# Fitting a minibinder to an AP complex sigma subunit

The site on the AP complex sigma subunit of *Batrachochytrium dendrobatidis* poses two chemical problems at once. Its helices offer aliphatic and aromatic side chains to be covered, while a neighboring strand and loop present positive charges and backbone groups that need polar partners. We start with a 93-residue minibinder that spans both surfaces and make swaps, always in the best design so far, the current lead. All structures and binding outcomes here are computed, and none has been checked by experiment.

Target sequence: MIEYFIVFSKYGKMRLKRLFKTVSSGKKSQIMNDTMAQILKRTNAMSNILDFRGSRLIYKRYASLYFCASIEENDNELITLELIQRYVQLLDAYFGNVCELDIIYGIVEAYIILDELLIAGEMAEPNLRGLLKSITKCETIEQDLAIMENLIGHSVF

Starting binder: NEFAKKYGKKSKEKYIQQIVLFIELQMGEDEDFDLEDVDEDDFENLLILLSFAQKIYGVSPEEALEMAAKINPKLKKKVKKLLKKVKKVLKKQ

Target residues are always identified as such below, and all others belong to the binder.

## Step 1: Q26->K

Q26, in the binder's second helix, touches target L16, K17 and Y111, and hydrogen-bonds to both the K17 backbone and Y111. In the Q26->K variant, predicted recognition of the target is poorer, so the lead stays.

The binder shifts. Lysine keeps the backbone bond and still touches target Y111, but loses the hydrogen bond to that tyrosine and the contact with target L16. A neutral amide, which can both donate and accept hydrogen bonds, probably suits this basic strand better than another positive charge.

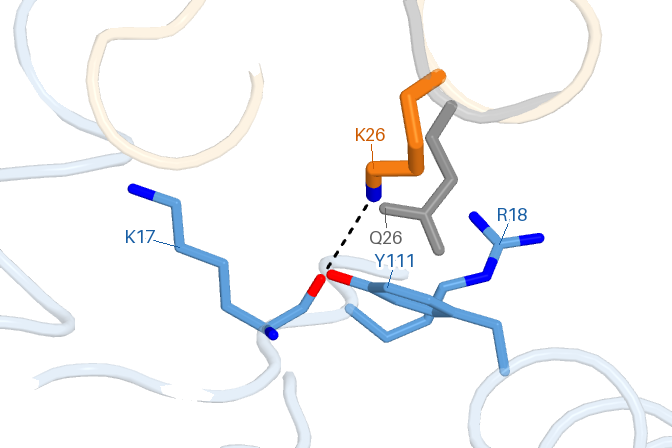
Q26->K with target K17, R18 and Y111, the old binder overlaid on the new pose; close-ups show the old side chain in gray, the new one in orange and target residues in blue. In every panel, a dashed line is a polar contact in that particular model; the discussion ignores those that don't recur across predictions.

## Step 2: D42->F

D42, in the third helix, forms a salt bridge with target K17. There is reason to expect that D42->F makes binding weaker, and the swap is dropped.

Phenylalanine finds no lasting partner. The binder moves, and although D41 takes up a salt bridge with target K17, Q26 loses its bond to that residue's backbone. The original charge pair likely helps hold this region in register.

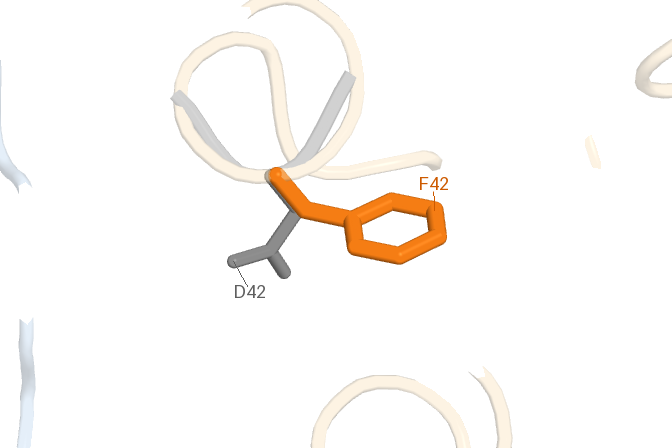
D42->F, with the old binder overlaid on the new pose and no target residue near enough to draw.

## Step 3: V38->D

V38 lies in the loop before the third helix and has no consistent contact with the target. When V38->D is applied, the interaction is predicted to strengthen, and this variant becomes the current lead.

The binder settles differently, but aspartate has no stable partner either, so contacts do not explain the gain. An acid may suit an exposed loop near the target's lysines better than a hydrophobic group does.

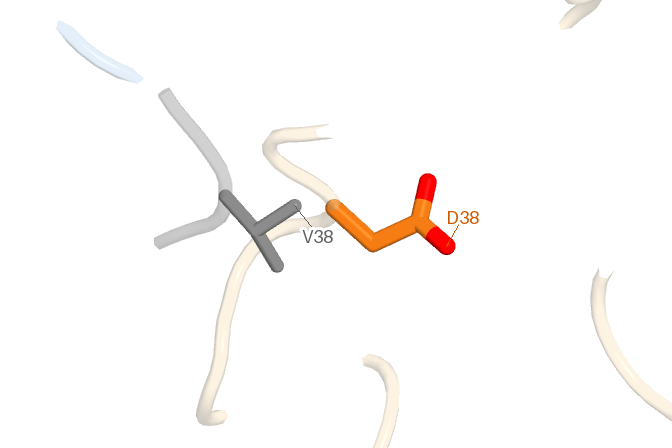
V38->D, with no target residue near enough to draw.

## Step 4: K6->V, L21->A, E31->H and E44->L

K6, in the first helix, pairs with target D102, touches target F95 and hydrogen-bonds to its backbone. L21, in the second, rests against target V108 and Y111. E44, in the third, pairs with target K13, while loop residue E31 has no regular partner. The predicted effect of these swaps on binding is strongly detrimental, and the lead is unchanged.

The variant cannot be placed reliably on the target. Removing two salt bridges while shrinking a hydrophobic contact is a plausible cause, though no single swap can be blamed.

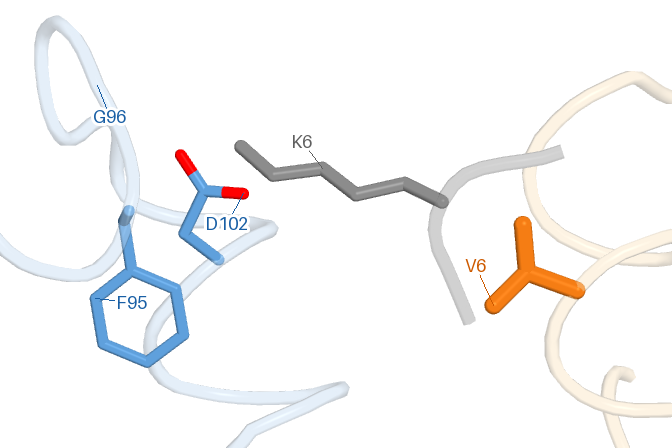
K6->V with target F95, G96 and D102, the variant overlaid on the earlier design's pose.

## Step 5: D32->N and F52->W

Loop residue D32 hydrogen-bonds to target S25, and F52, in the third helix, leans on target Y105. The variant with D32->N and F52->W is predicted to fall far short of the current lead, which we keep.

Asparagine only grazes target S25, and tryptophan gains no partner beyond target Y105. The lost bond, the lost charge or the bulkier ring could each contribute.

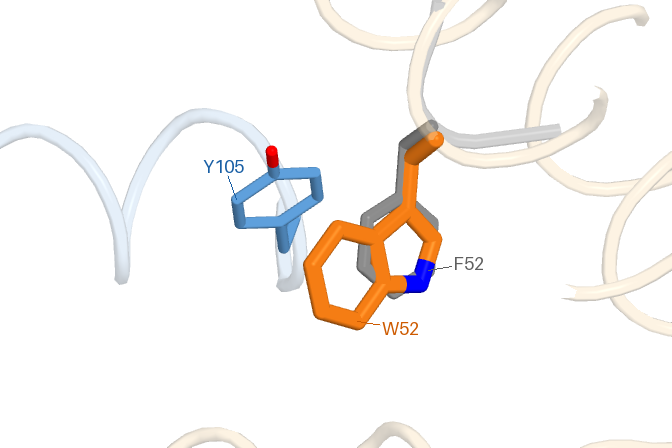
F52->W beside target Y105.

## Step 6: F3->Y, Q17->L, D39->E and D41->R

F3, in the first helix, covers target C99, L101 and Y105, while Q17, in the second, has no fixed partner. Loop residue D39 hydrogen-bonds to target N33. D41, in the third helix, touches target K13 and M14 and bonds to the M14 backbone. In this variant, predicted recognition is much poorer, and the swaps are discarded.

No dependable binding arrangement emerges. Arginine beside target K13 is a natural suspect because the charges would repel, but it is not tested alone.

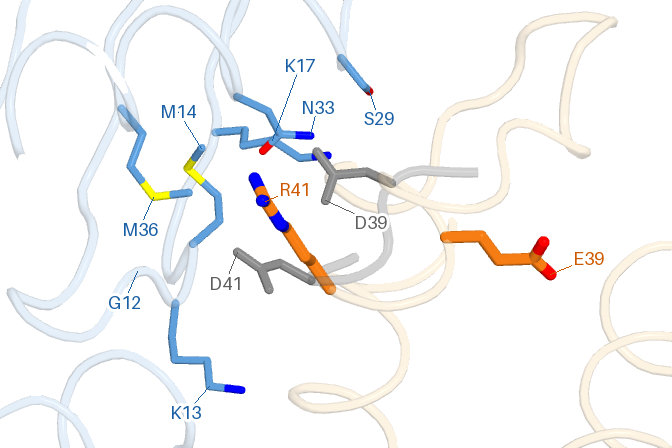
D41->R and D39->E with target G12, K13, M14, K17, S29, N33 and M36.

## Step 7: L21->I and D39->S

L21 contacts target V108 and Y111, and D39 bonds to target N33. There is reason to expect that L21->I with D39->S makes binding neither stronger nor weaker, so the lead stands.

As the binder repositions, isoleucine keeps both partners and adds target L132 and T136, while serine loses touch with the target. The changes may offset each other, or both positions may simply be tolerant.

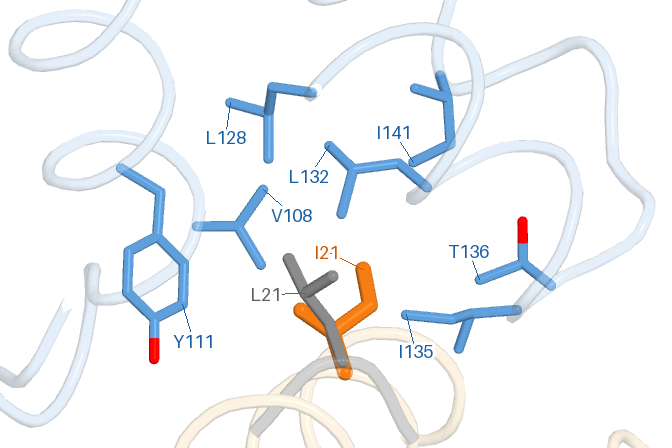
L21->I among target V108, Y111, L128, L132, I135, T136 and I141.

## Step 8: Y7->F, E24->Y, D32->E and E44->K

Y7, in the first helix, touches target F95 and Y105 and hydrogen-bonds to target D102. E24, in the second, has no lasting contact. D32 bonds to target S25, and E44 pairs with target K13. When these swaps are applied, the interaction is predicted to weaken sharply, and none is kept.

In a shifted arrangement, F7 stays against the target but lacks the hydroxyl that bonded to target D102. Y24 reaches target I135, E32 lets go of target S25, and K44 brings a like charge close to target K13. The polar losses and repulsion probably outweigh the added hydrophobic contact.

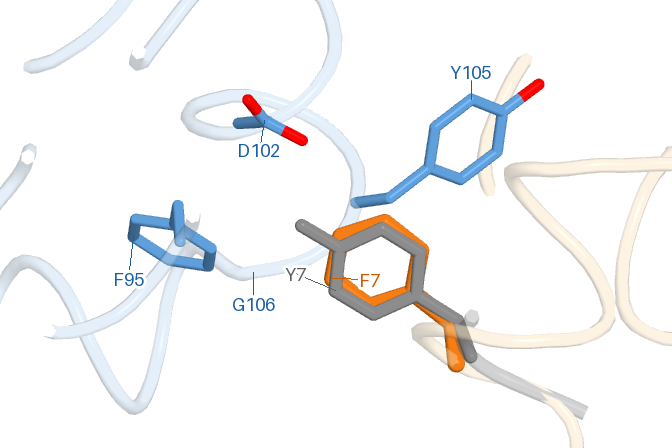
Y7->F with target F95, D102, Y105 and G106.

## Step 9: K9->Y and D39->Y

K9, in the loop after the first helix, has no consistent partner, and D39 still bonds to target N33. The predicted effect of K9->Y with D39->Y is favorable, and both swaps enter the current lead.

Y9 hydrogen-bonds to target E109, which loses its salt bridge with K10, while Y39 only brushes target K17 and S29. The binder shifts, bringing F22 against target I107 and letting Q26 bond to target K17 through its own backbone. The gain may come from this reseating, and neither tyrosine can be credited alone.

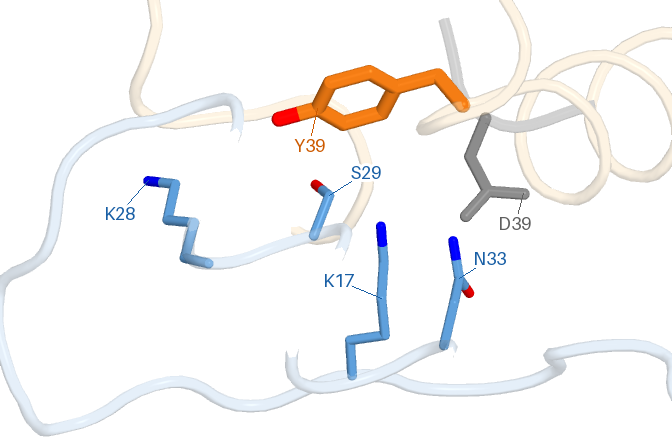
D39->Y with target K17, K28, S29 and N33.

## Step 10: K6->M, L25->E, Q26->N and D30->E

K6 pairs with target D102, and L25, in the second helix, lies against target Y111. Q26 touches target L16 and I107 and hydrogen-bonds with target K17. Loop residue D30 touches target S25 and pairs with target K28. This set is predicted to underperform the current lead by a wide margin and is set aside.

The modelled placement becomes uncertain. Possible causes include the lost salt bridge at position 6, a charge on a hydrophobic contact at 25, and an amide too short for its partners at 26.

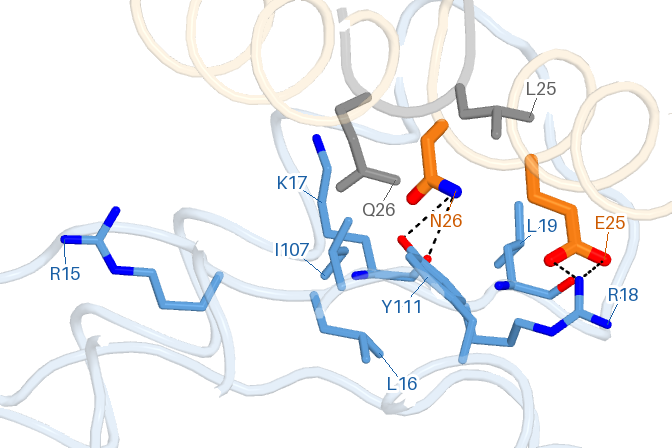
Q26->N and L25->E with target R15, L16, K17, R18, L19, I107 and Y111.

## Step 11: Q26->D and E29->I

Q26 holds target L16, K17 and I107, whereas loop residue E29 only skims target K28. In the Q26->D, E29->I variant, predicted recognition is far poorer, leaving the lead in place.

There is no trustworthy bound structure to inspect. Aspartate might seem to suit a basic strand, but it is shorter than glutamine and cannot normally donate a side-chain hydrogen bond to a backbone carbonyl. Losing the acid at 29 may also matter.

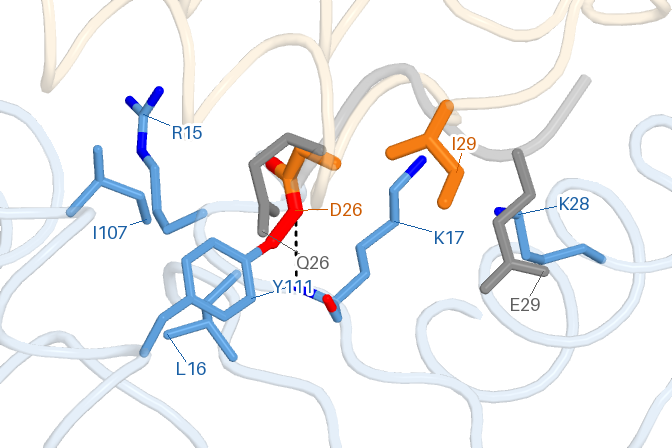
Q26->D and E29->I with target R15, L16, K17, K28, I107 and Y111.

## Step 12: L21->F and D38->E

In the current lead, L21 touches target V108 and D38 touches target S29. There is reason to expect that L21->F with D38->E leaves binding about the same, so the lead is retained.

Phenylalanine adds target I107 and Y111. Glutamate adds target Q30, and its backbone bonds to target N33. These extra contacts bring no predicted gain, perhaps because both swaps preserve chemistry that was already adequate.

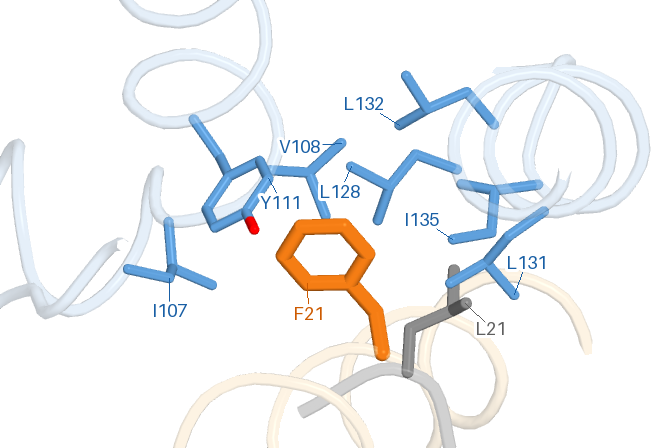
L21->F among target I107, V108, Y111, L128, L131, L132 and I135.

## Step 13: D38->L

D38 rests against target S29. When D38->L is applied, the interaction is predicted to weaken greatly, so aspartate stays.

Leucine makes no lasting contact, and the binder shifts. Y9 and K10 gain contacts, but F3 and I48 come off target Y105, and Q26 leaves target I107. Together with the results for valine and glutamate, this suggests that an acid here helps position the whole binder.

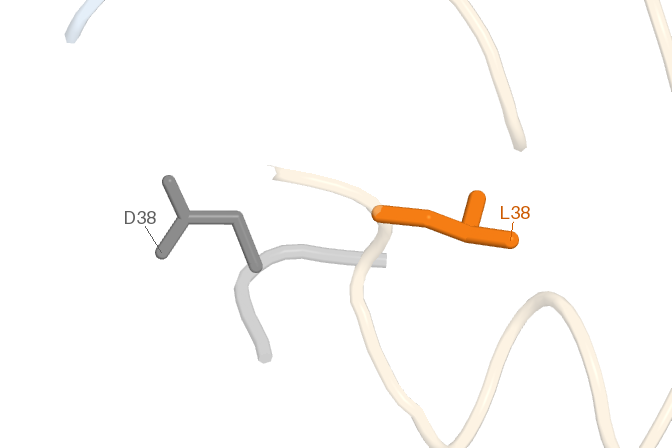
D38->L, with the old binder overlaid on the new pose and no target residue near enough to draw.

## Step 14: D30->Y and N45->D

D30 touches target S25 and pairs with target K28. N45, in the third helix, hydrogen-bonds to target R15 and the backbone of target M14. The predicted effect of D30->Y with N45->D is severely detrimental, and neither is carried forward.

The binder has no well-defined position on the target. Tyrosine cannot keep the salt bridge, and aspartate lacks the amide donor that may serve the backbone bond. Either loss could be responsible.

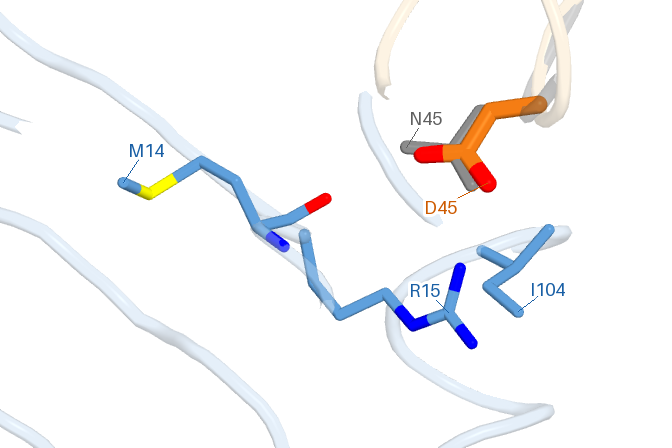
N45->D with target M14, R15 and I104, the variant overlaid on the earlier design's pose.

## Step 15: Y9->W, K14->L, Q18->A and F52->G

Y9 bonds to target E109. In the second helix, K14 has no regular partner and Q18 touches target V108, while F52, in the third, leans on target Y105. This set is predicted to outperform the current lead and replaces it.

Tryptophan trades the hydrogen bond for hydrophobic contact with target V108 and I135. L14 stays unengaged, and A18 and G52 keep only faint contact with the old partners. Elsewhere, Q26 bonds to target Y111, N45 meets target I104, and the I48 backbone bonds to target Y105. Less bulk may let the helices sit closer while tryptophan covers a new patch, but the contributions cannot be separated.

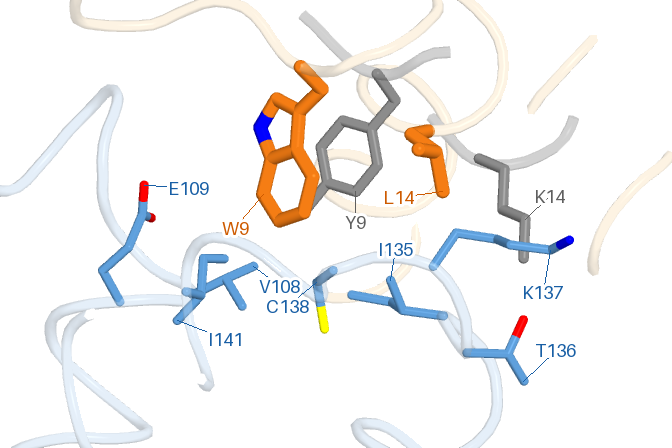
Y9->W and K14->L with target V108, E109, I135, T136, K137, C138 and I141.

## Step 16: D38->V and G52->F

D38 now touches target Q30 and bonds through its backbone to target N33, while G52 lies at the fringe of target Y105. In the D38->V, G52->F variant, which restores two starting residues, predicted recognition is much poorer, and the lead holds.

Valine disengages. Phenylalanine regains target Y105, but the I48 bond to that tyrosine disappears, as do the contacts of N45 with target I104 and F22 with target I107. The ring may prop the third helix away, although valine alone was already less favorable than aspartate.

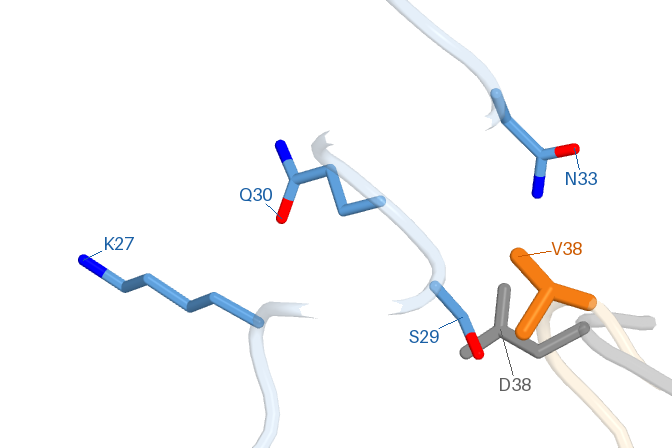
D38->V with target K27, S29, Q30 and N33.

## The resulting design

The best design comes from step 15 and differs from the start by K9->W, K14->L, Q18->A, V38->D, D39->Y and F52->G. It is predicted to bind far better than the starting binder, with a confidently modelled interface.

Final binder: NEFAKKYGWKSKELYIQAIVLFIELQMGEDEDFDLEDDYEDDFENLLILLSGAQKIYGVSPEEALEMAAKINPKLKKKVKKLLKKVKKVLKKQ

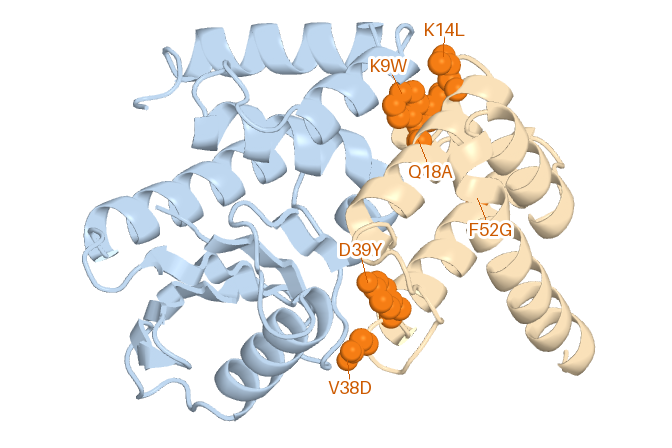
The final complex, with the target in pale blue, the binder in pale orange and side chains that differ from the start as orange spheres.

## What this target wants

Along the target's basic strand and loop, the predictions favor matched polar groups. Single swaps support glutamine at 26, bonded to target K17 and Y111, and an acid at 42, paired with target K17. Combined swaps suggest keeping D41 and E44 beside target K13, and N45 beside target M14 and R15. Loop position 38 favors aspartate, with glutamate apparently tolerated.

On the target's helices, the favored design places F3, Y7, I48 and L49 around target Y105, with K6 and Y7 engaging target D102. W9, L21, F22 and L25 cover the hydrophobic surface formed by target I107, V108, Y111 and I135. Position 21 appears to accept leucine, isoleucine or phenylalanine. Tryptophan at 9 and small residues at 18 and 52 are favored as a group.

The predictions argue against hydrophobic residues at 38, lysine at 26 and phenylalanine at 42. Less directly, they warn against shorter side chains at 26, positive charges facing target K13, and bulk at 52. Added contacts alone are a poor guide, since several variants gain them without any improvement in predicted binding.